The binder covers a patch on a DUF4189 domain-containing protein from an unclassified Shimia, where one face of a helix lies beside a strand. The patch mixes small and bulky nonpolar side chains with a few polar and charged ones.

Target, possibly one domain of the protein: MRFIKPMLGLILLVQASASRAGDCGYEACWGAVAIGPNGAWGYSHSQQSESEARLSVRSACEDDCNVIETFYNACGVLAEASNGGWGFGTADTTARAAETALEYCDGYGSNCEVRVWVCSK

Starting binder, a nanobody: EVQLVESGGGLVQAGGSLRLSCVASGIIIEISFMAWYRQPPGNERDWVATISGDDTDYADSVKGRFTVSRDNAKNTLYLQMNSLEPEDTATYYCWDFNKRIWGQGTLVTVSS

A model of the two together, with the target as the first chain:
Amino acid sequence: MRFIKPMLGLILLVQASASRAGDCGYEACWGAVAIGPNGAWGYSHSQQSESEARLSVRSACEDDCNVIETFYNACGVLAEASNGGWGFGTADTTARAAETALEYCDGYGSNCEVRVWVCSK
Amino acid sequence: EVQLVESGGGLVQAGGSLRLSCVASGIIIEISFMAWYRQPPGNERDWVATISGDDTDYADSVKGRFTVSRDNAKNTLYLQMNSLEPEDTATYYCWDFNKRIWGQGTLVTVSS
Repeated sequence: MRFIKPMLGLILLVQASASRAGDCGYEACWGAVAIGPNGAWGYSHSQQSESEARLSVRSACEDDCNVIETFYNACGVLAEASNGGWGFGTADTTARAAETALEYCDGYGSNCEVRVWVCSK
Repeated sequence: EVQLVESGGGLVQAGGSLRLSCVASGIIIEISFMAWYRQPPGNERDWVATISGDDTDYADSVKGRFTVSRDNAKNTLYLQMNSLEPEDTATYYCWDFNKRIWGQGTLVTVSS
């Protein structure tokens, strides 16, 4: 079965970063980034679980965000286009995460810019 | 029109220090998502540091030695480089992620 390769090819390799323990004191240091209509945005980091990171970022966004992405032991970036399109990137560095977020955002809209980022390591 | 101009490069002995500047026009450094990159001779550009607001991130190879900062009044981004090593020899560039603009670069040569 060859269908596995495409999804593997990129990622995993990248999964090399998964060997990192979090600097926040937990094995997995969960973070989240979020954006919403009308310019809302928020982030959270150093949370014990995905659900805590998600709740924290919803609170930071005052429930005004409709796009929420979570990650752990990494940096996360959301980019947003002028038409409301968006892209998410996660990587071991802010630069790689931003590059990925902008690349995906460019596929869905124009004038993509980084709106929010955080590292949770 | 966005323009980034790096300066401050030169020849320095190992163990020395150097501060690079990146003067910006057409963007406001205070609210920008920016980075320093470097390109060693014959190699690809490598990320060095990112700054956005008061938050920074550094490549492992420079942590504890390099500090990125900015002066909002002069619309200038800085890279303070301490404890320089020959491996830090490269052309250094500033980069704006949102405008997708590079400066022309400034050469740093660290001699042993």

Residues are numbered sequentially along each chain, without an antibody numbering scheme. All structures and effects described here are model predictions, plausible but untested by experiment.

At the start, the binder's CDR2 contacts target T94 and W117, while CDR3 spans the helix and the strand residues E113 and V114. F33 in CDR1 and W47 in the framework add packing. Each variant is made from and compared with the parent, the best design so far, and its changes are discarded unless it becomes the new parent.

## Variant 1: F97L and K99R

Changing both CDR3 residues gives a large predicted loss. In the parent, F97 rests on target A95, A98 and L102, while K99 only grazes target E113. The variant has no reliable pose. Leucine may cover the helix less well than a ring, but the changes cannot be separated.

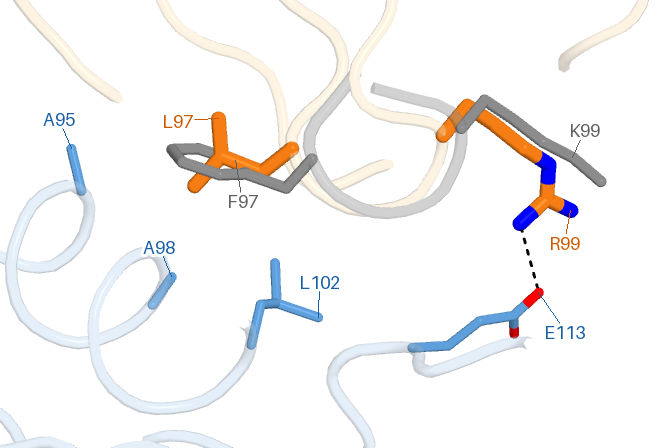
F97L and K99R near target A95, A98, L102 and E113, with old side chains gray, new ones orange and target residues blue. In every panel, a dashed line is a polar contact in that particular model; the discussion ignores those that don't recur across predictions.

## Variant 2: F97R

The predicted effect of F97R is strongly negative, and again the model cannot place the binder confidently. Arginine probably fails because it brings a charge to the nonpolar helix face that phenylalanine covered.

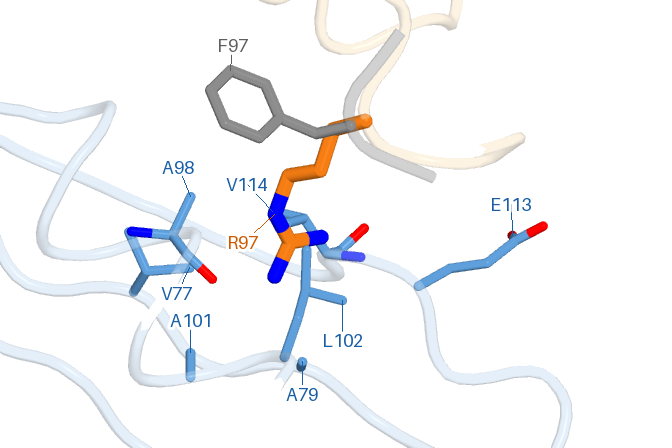
F97R laid onto the parent's pose, near target A98, L102 and V114.

## Variant 3: S52G

S52G, in CDR2, brings a large predicted gain and becomes the parent. Serine packed against target W117 and hydrogen-bonded to it, whereas glycine hardly touches it. Those contacts do not explain the gain. Removing the side chain may relieve crowding beside the tryptophan or free the loop to bend.

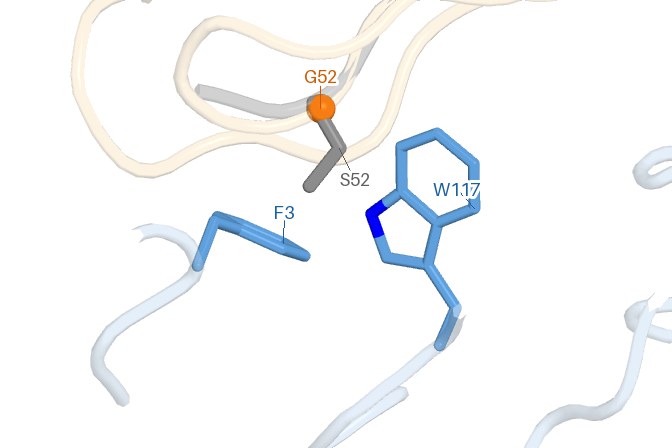
S52G beside target F3 and W117, with the old binder laid onto the new pose.

## Variant 4: F33L and N98S

This pair produces a predicted loss. F33 lay against target A98, V114 and W117, whereas leucine meets T94 and W117. N98 hydrogen-bonded to the backbone of target V114, which the shorter serine only brushes. The pose shifts: binder K99 gains a salt bridge to target E113, but binder T50 and D55 lose their contacts with target T94 and W117, respectively. Either change could be responsible.

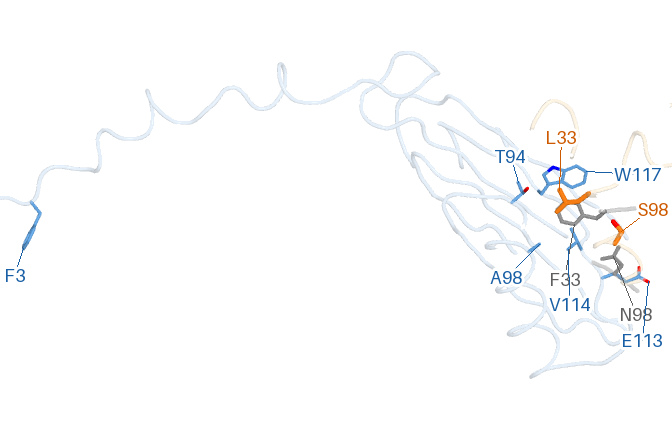
F33L and N98S near target T94, A98, E113, V114 and W117.

## Variant 5: D55L and D57E

The predicted effect of these CDR2 changes is positive, and both pass into the new parent. D55 touched only target W117, while leucine also reaches Y43 and V118, a largely nonpolar group that should suit it. D57 hydrogen-bonded to target T94. Glutamate gives up those bonds but packs against T94, W117 and C119 and forms a salt bridge with target K121. Binder T50 also gains contact with W117. This variant alone cannot apportion the credit.

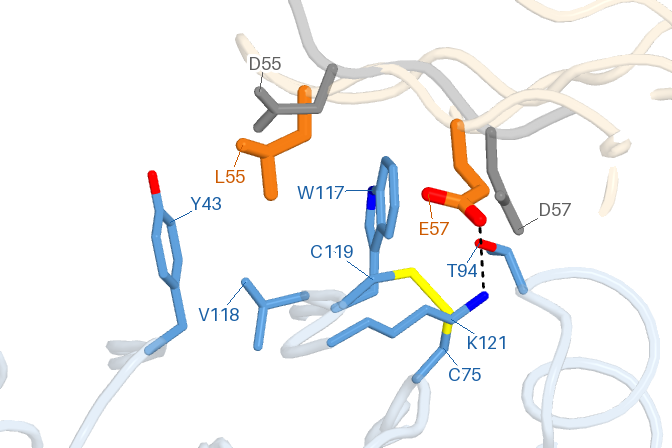
D55L and D57E near target Y43, T94, W117, V118, C119 and K121.

## Variant 6: L55I and R100G

A large predicted loss follows, with no dependable pose. R100, in CDR3, lay on target L102, formed a salt bridge with D106 and hydrogen-bonded to the C112 backbone. Glycine has no side chain to do this. Isoleucine also reshapes the residue facing target Y43, W117 and V118, so both changes may contribute.

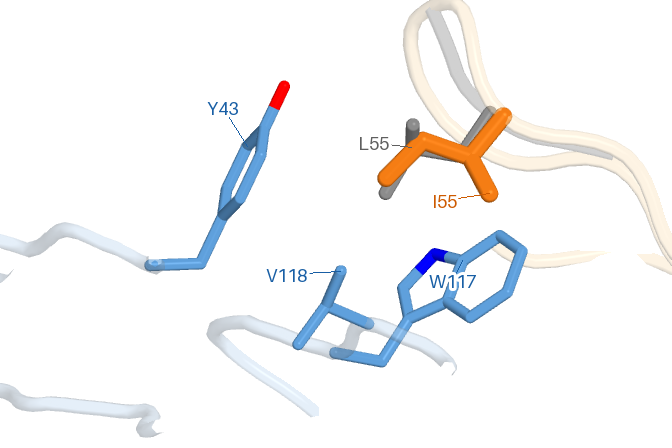
L55I beside target Y43, W117 and V118.

## Variant 7: F33W

F33W results in a predicted loss. Both rings pack against target V114 and W117, so the contacts offer no clear cause. The larger indole finds no new partner and may fit the space less comfortably.

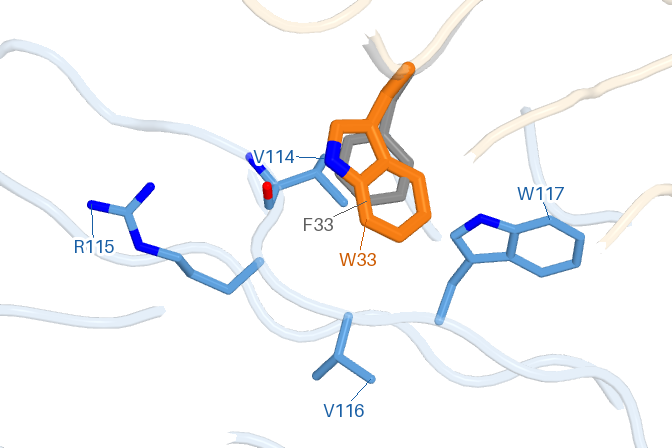
F33W beside the target stretch from V114 to W117.

## Variant 8: E57K and R100D

Reversing both charges has a strongly negative predicted effect and leaves the pose uncertain. In the parent, E57 pairs with target K121 and R100 with target D106. Each replacement would face a like charge, making repulsion a likely cause, though neither is tested alone.

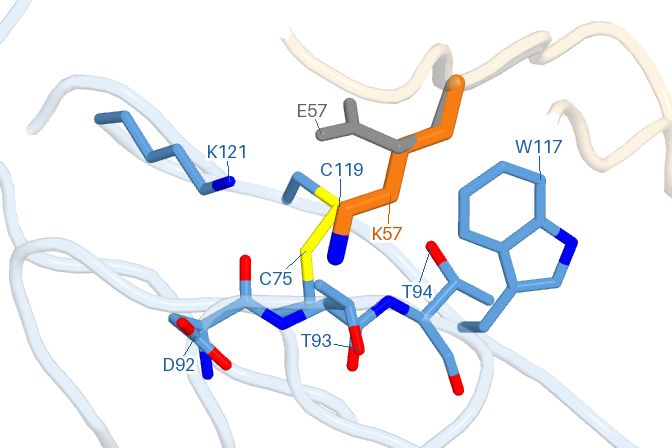
E57K laid onto the parent's pose, near target T94, W117, C119 and K121.

## Variant 9: R100Y

The model predicts a loss for R100Y. Tyrosine retains the packing on target L102 but lacks arginine's salt bridge to D106 and hydrogen bond to the C112 backbone. Covering the leucine appears to be only part of this position's job.

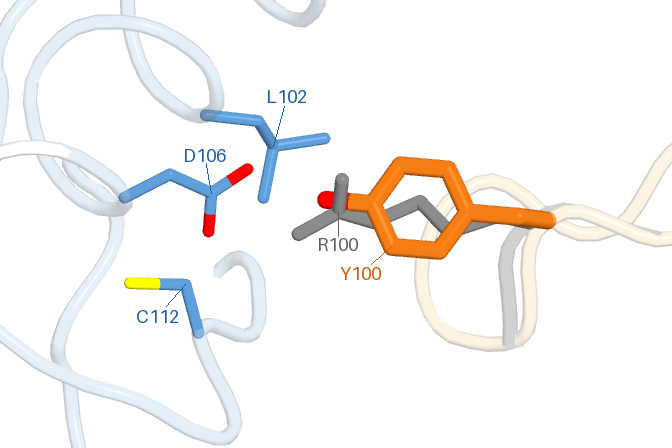
R100Y near target L102, D106 and C112.

## Variant 10: L55E

For L55E, the predicted effect is negative. Glutamate still contacts target Y43 and W117, and even hydrogen-bonds to Y43, but it loses V118. The new bond probably does not repay the lost packing and the cost of partly burying a charge.

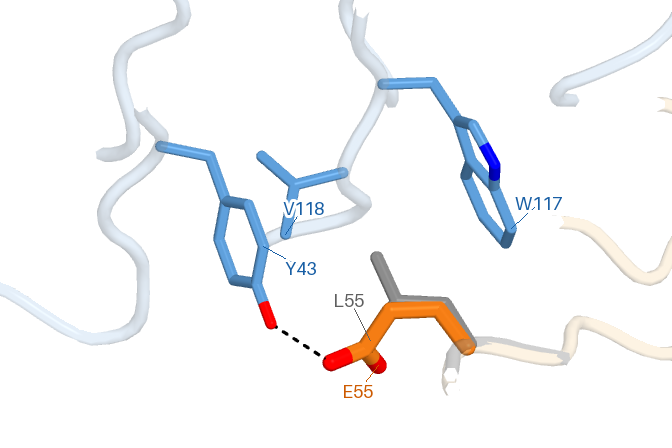
L55E beside target Y43, W117 and V118.

## Variant 11: M34L and E57D

Together these changes are predicted to be about neutral, and the parent stays. Binder position 34 has no lasting target contact with either side chain. Aspartate at 57 keeps glutamate's packing and its salt bridge to target K121, and regains the hydrogen bonds to T94. Either acid seems to serve, which suggests that D55L supplied much of the gain in variant 5.

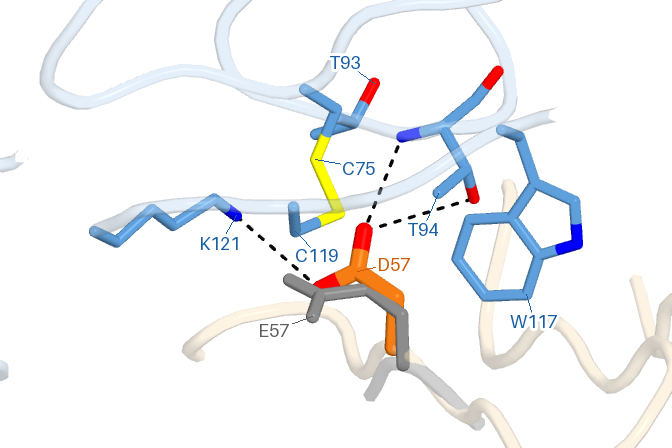
E57D near target T94, W117, C119 and K121.

## Variant 12: F33R

F33R causes a large predicted loss. Arginine still packs on target V114 and W117 and adds hydrogen bonds to the backbone of V114 and R115. However, the pose moves, parting binder L55 from target Y43 and binder E57 from target C119. The new bonds seem to come at the expense of CDR2's fit.

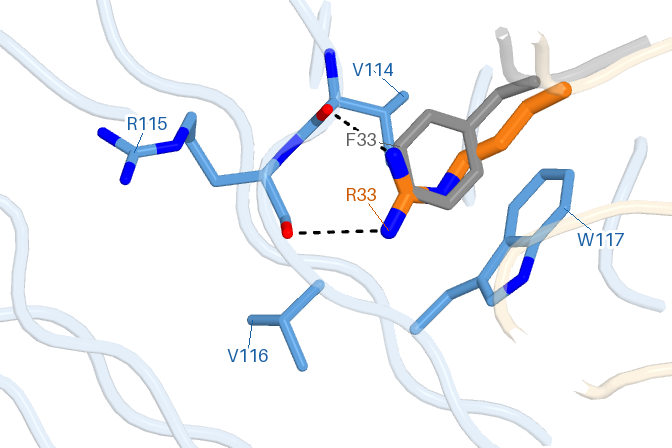
F33R beside the target stretch from V114 to W117.

## Variant 13: E57I

With E57I, the predicted effect is strongly negative. Isoleucine packs against target T94, W117 and C119, as glutamate did, but cannot form the salt bridge with K121. The missing charge probably matters, and the branched shape may add to the cost.

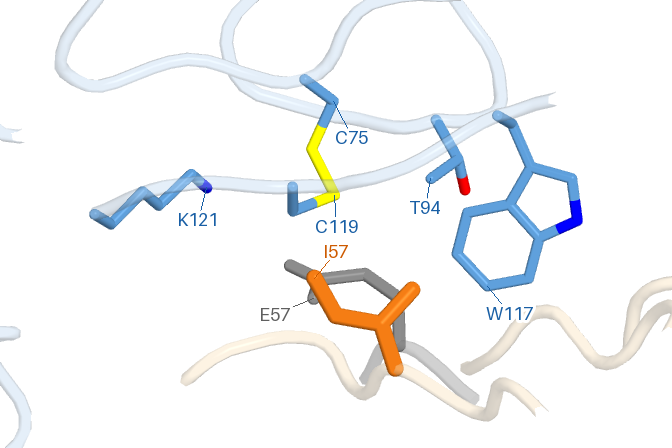
E57I near target T94, W117, C119 and K121.

## Variant 14: N98K

N98K leads to a large predicted loss. Lysine stays against target E113 and forms a salt bridge with it, but asparagine's hydrogen bond to the V114 backbone disappears. A flexible surface ion pair is apparently a poor substitute for that short link to the strand.

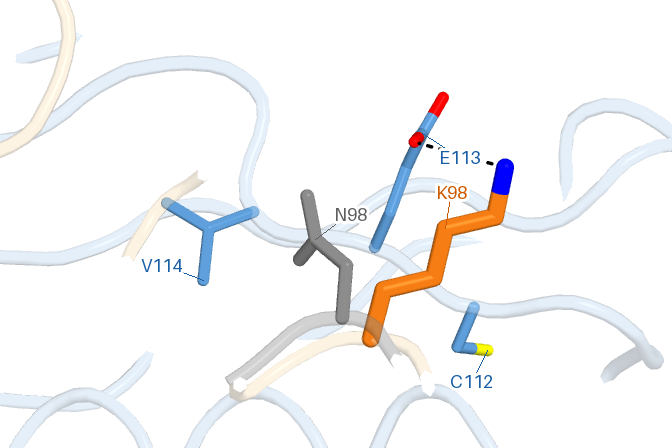
N98K beside target C112, E113 and V114.

## Variant 15: N98Q

Lengthening the amide with N98Q gives a predicted loss. Glutamine keeps the contact with target E113 but misses the V114 backbone, and binder T50 loses contact with target W117. Serine, lysine and glutamine all lack the backbone bond, suggesting that it depends on asparagine's particular reach.

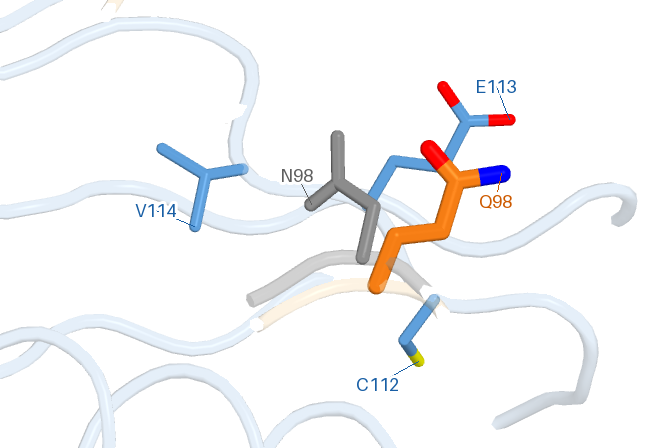
N98Q beside target C112, E113 and V114.

## Variant 16: L55F and E57A

The combined predicted effect is negative. Phenylalanine meets the same target residues as leucine: Y43, W117 and V118. Alanine keeps only W117, giving up T94, C119 and the K121 salt bridge, so it is the likelier cause, though not isolated. The loss is milder than with E57I, hinting that more than charge was involved there.

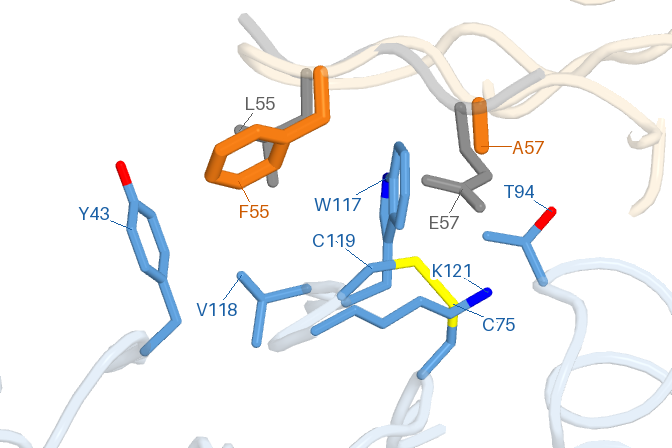
L55F and E57A near target Y43, T94, W117, V118, C119 and K121.

## Variant 17: I31T and L55I

These changes yield a large predicted loss. Neither isoleucine nor threonine at binder position 31 touches the target consistently. At 55, isoleucine keeps target Y43 and W117 but loses V118, perhaps because it branches closer to the backbone than leucine. Both variants containing L55I fare badly, but an indirect effect of I31T on CDR1 cannot be excluded.

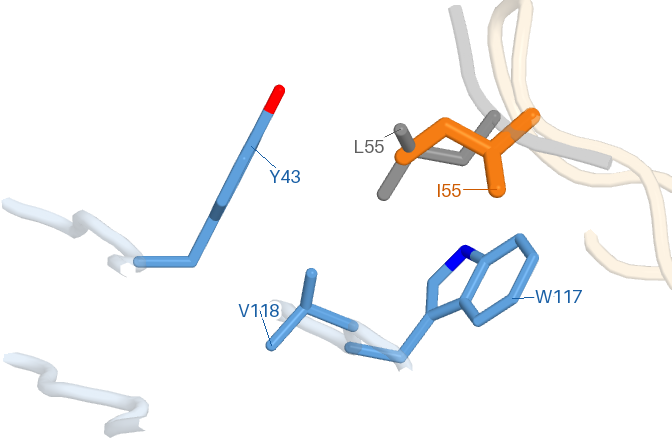
L55I against target Y43, W117 and V118.

## What the target wants from a binder

The best design comes from variant 5 and carries S52G, D55L and D57E. It shows a large predicted gain over the start, with a confidently modelled interface.

Final binder: EVQLVESGGGLVQAGGSLRLSCVASGIIIEISFMAWYRQPPGNERDWVATIGGDLTEYADSVKGRFTVSRDNAKNTLYLQMNSLEPEDTATYYCWDFNKRIWGQGTLVTVSS

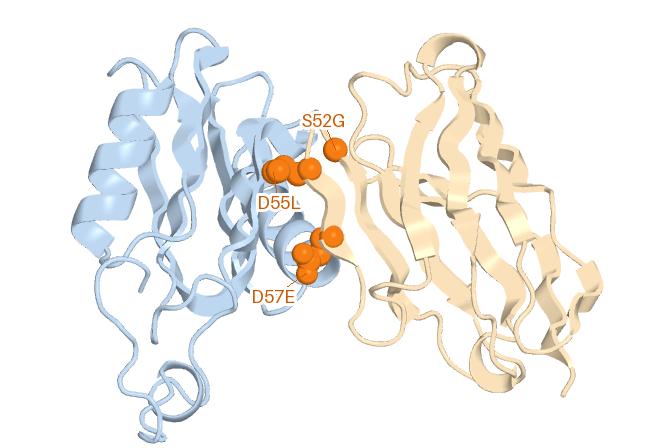
The final complex, with the target pale blue, the binder pale orange and side chains that differ from the start as orange spheres.

The predictions favor a close fit around target W117, which binder positions 33, 50, 52, 55 and 57 surround. They prefer phenylalanine at 33 and glycine at 52, whose backbone hydrogen-bonds to W117 in the final model. Position 55 does well with leucine reaching target Y43 and V118, and 57 with either acid facing target K121.

In CDR3, they favor F97 on the target's helix alanines, N98 bonded to the target V114 backbone, and R100 linking target L102, D106 and C112. Binder W47 and T50 also pack around the start of the helix, but were never varied.

The changes to avoid, on these predictions, are charges at the nonpolar positions 33, 55 and 97, a larger ring at 33, longer side chains at 98, removal or reversal of the charges at 57 and 100, and possibly isoleucine at 55. A new hydrogen bond or salt bridge is not expected to help when it displaces the packing or backbone bonds already in place.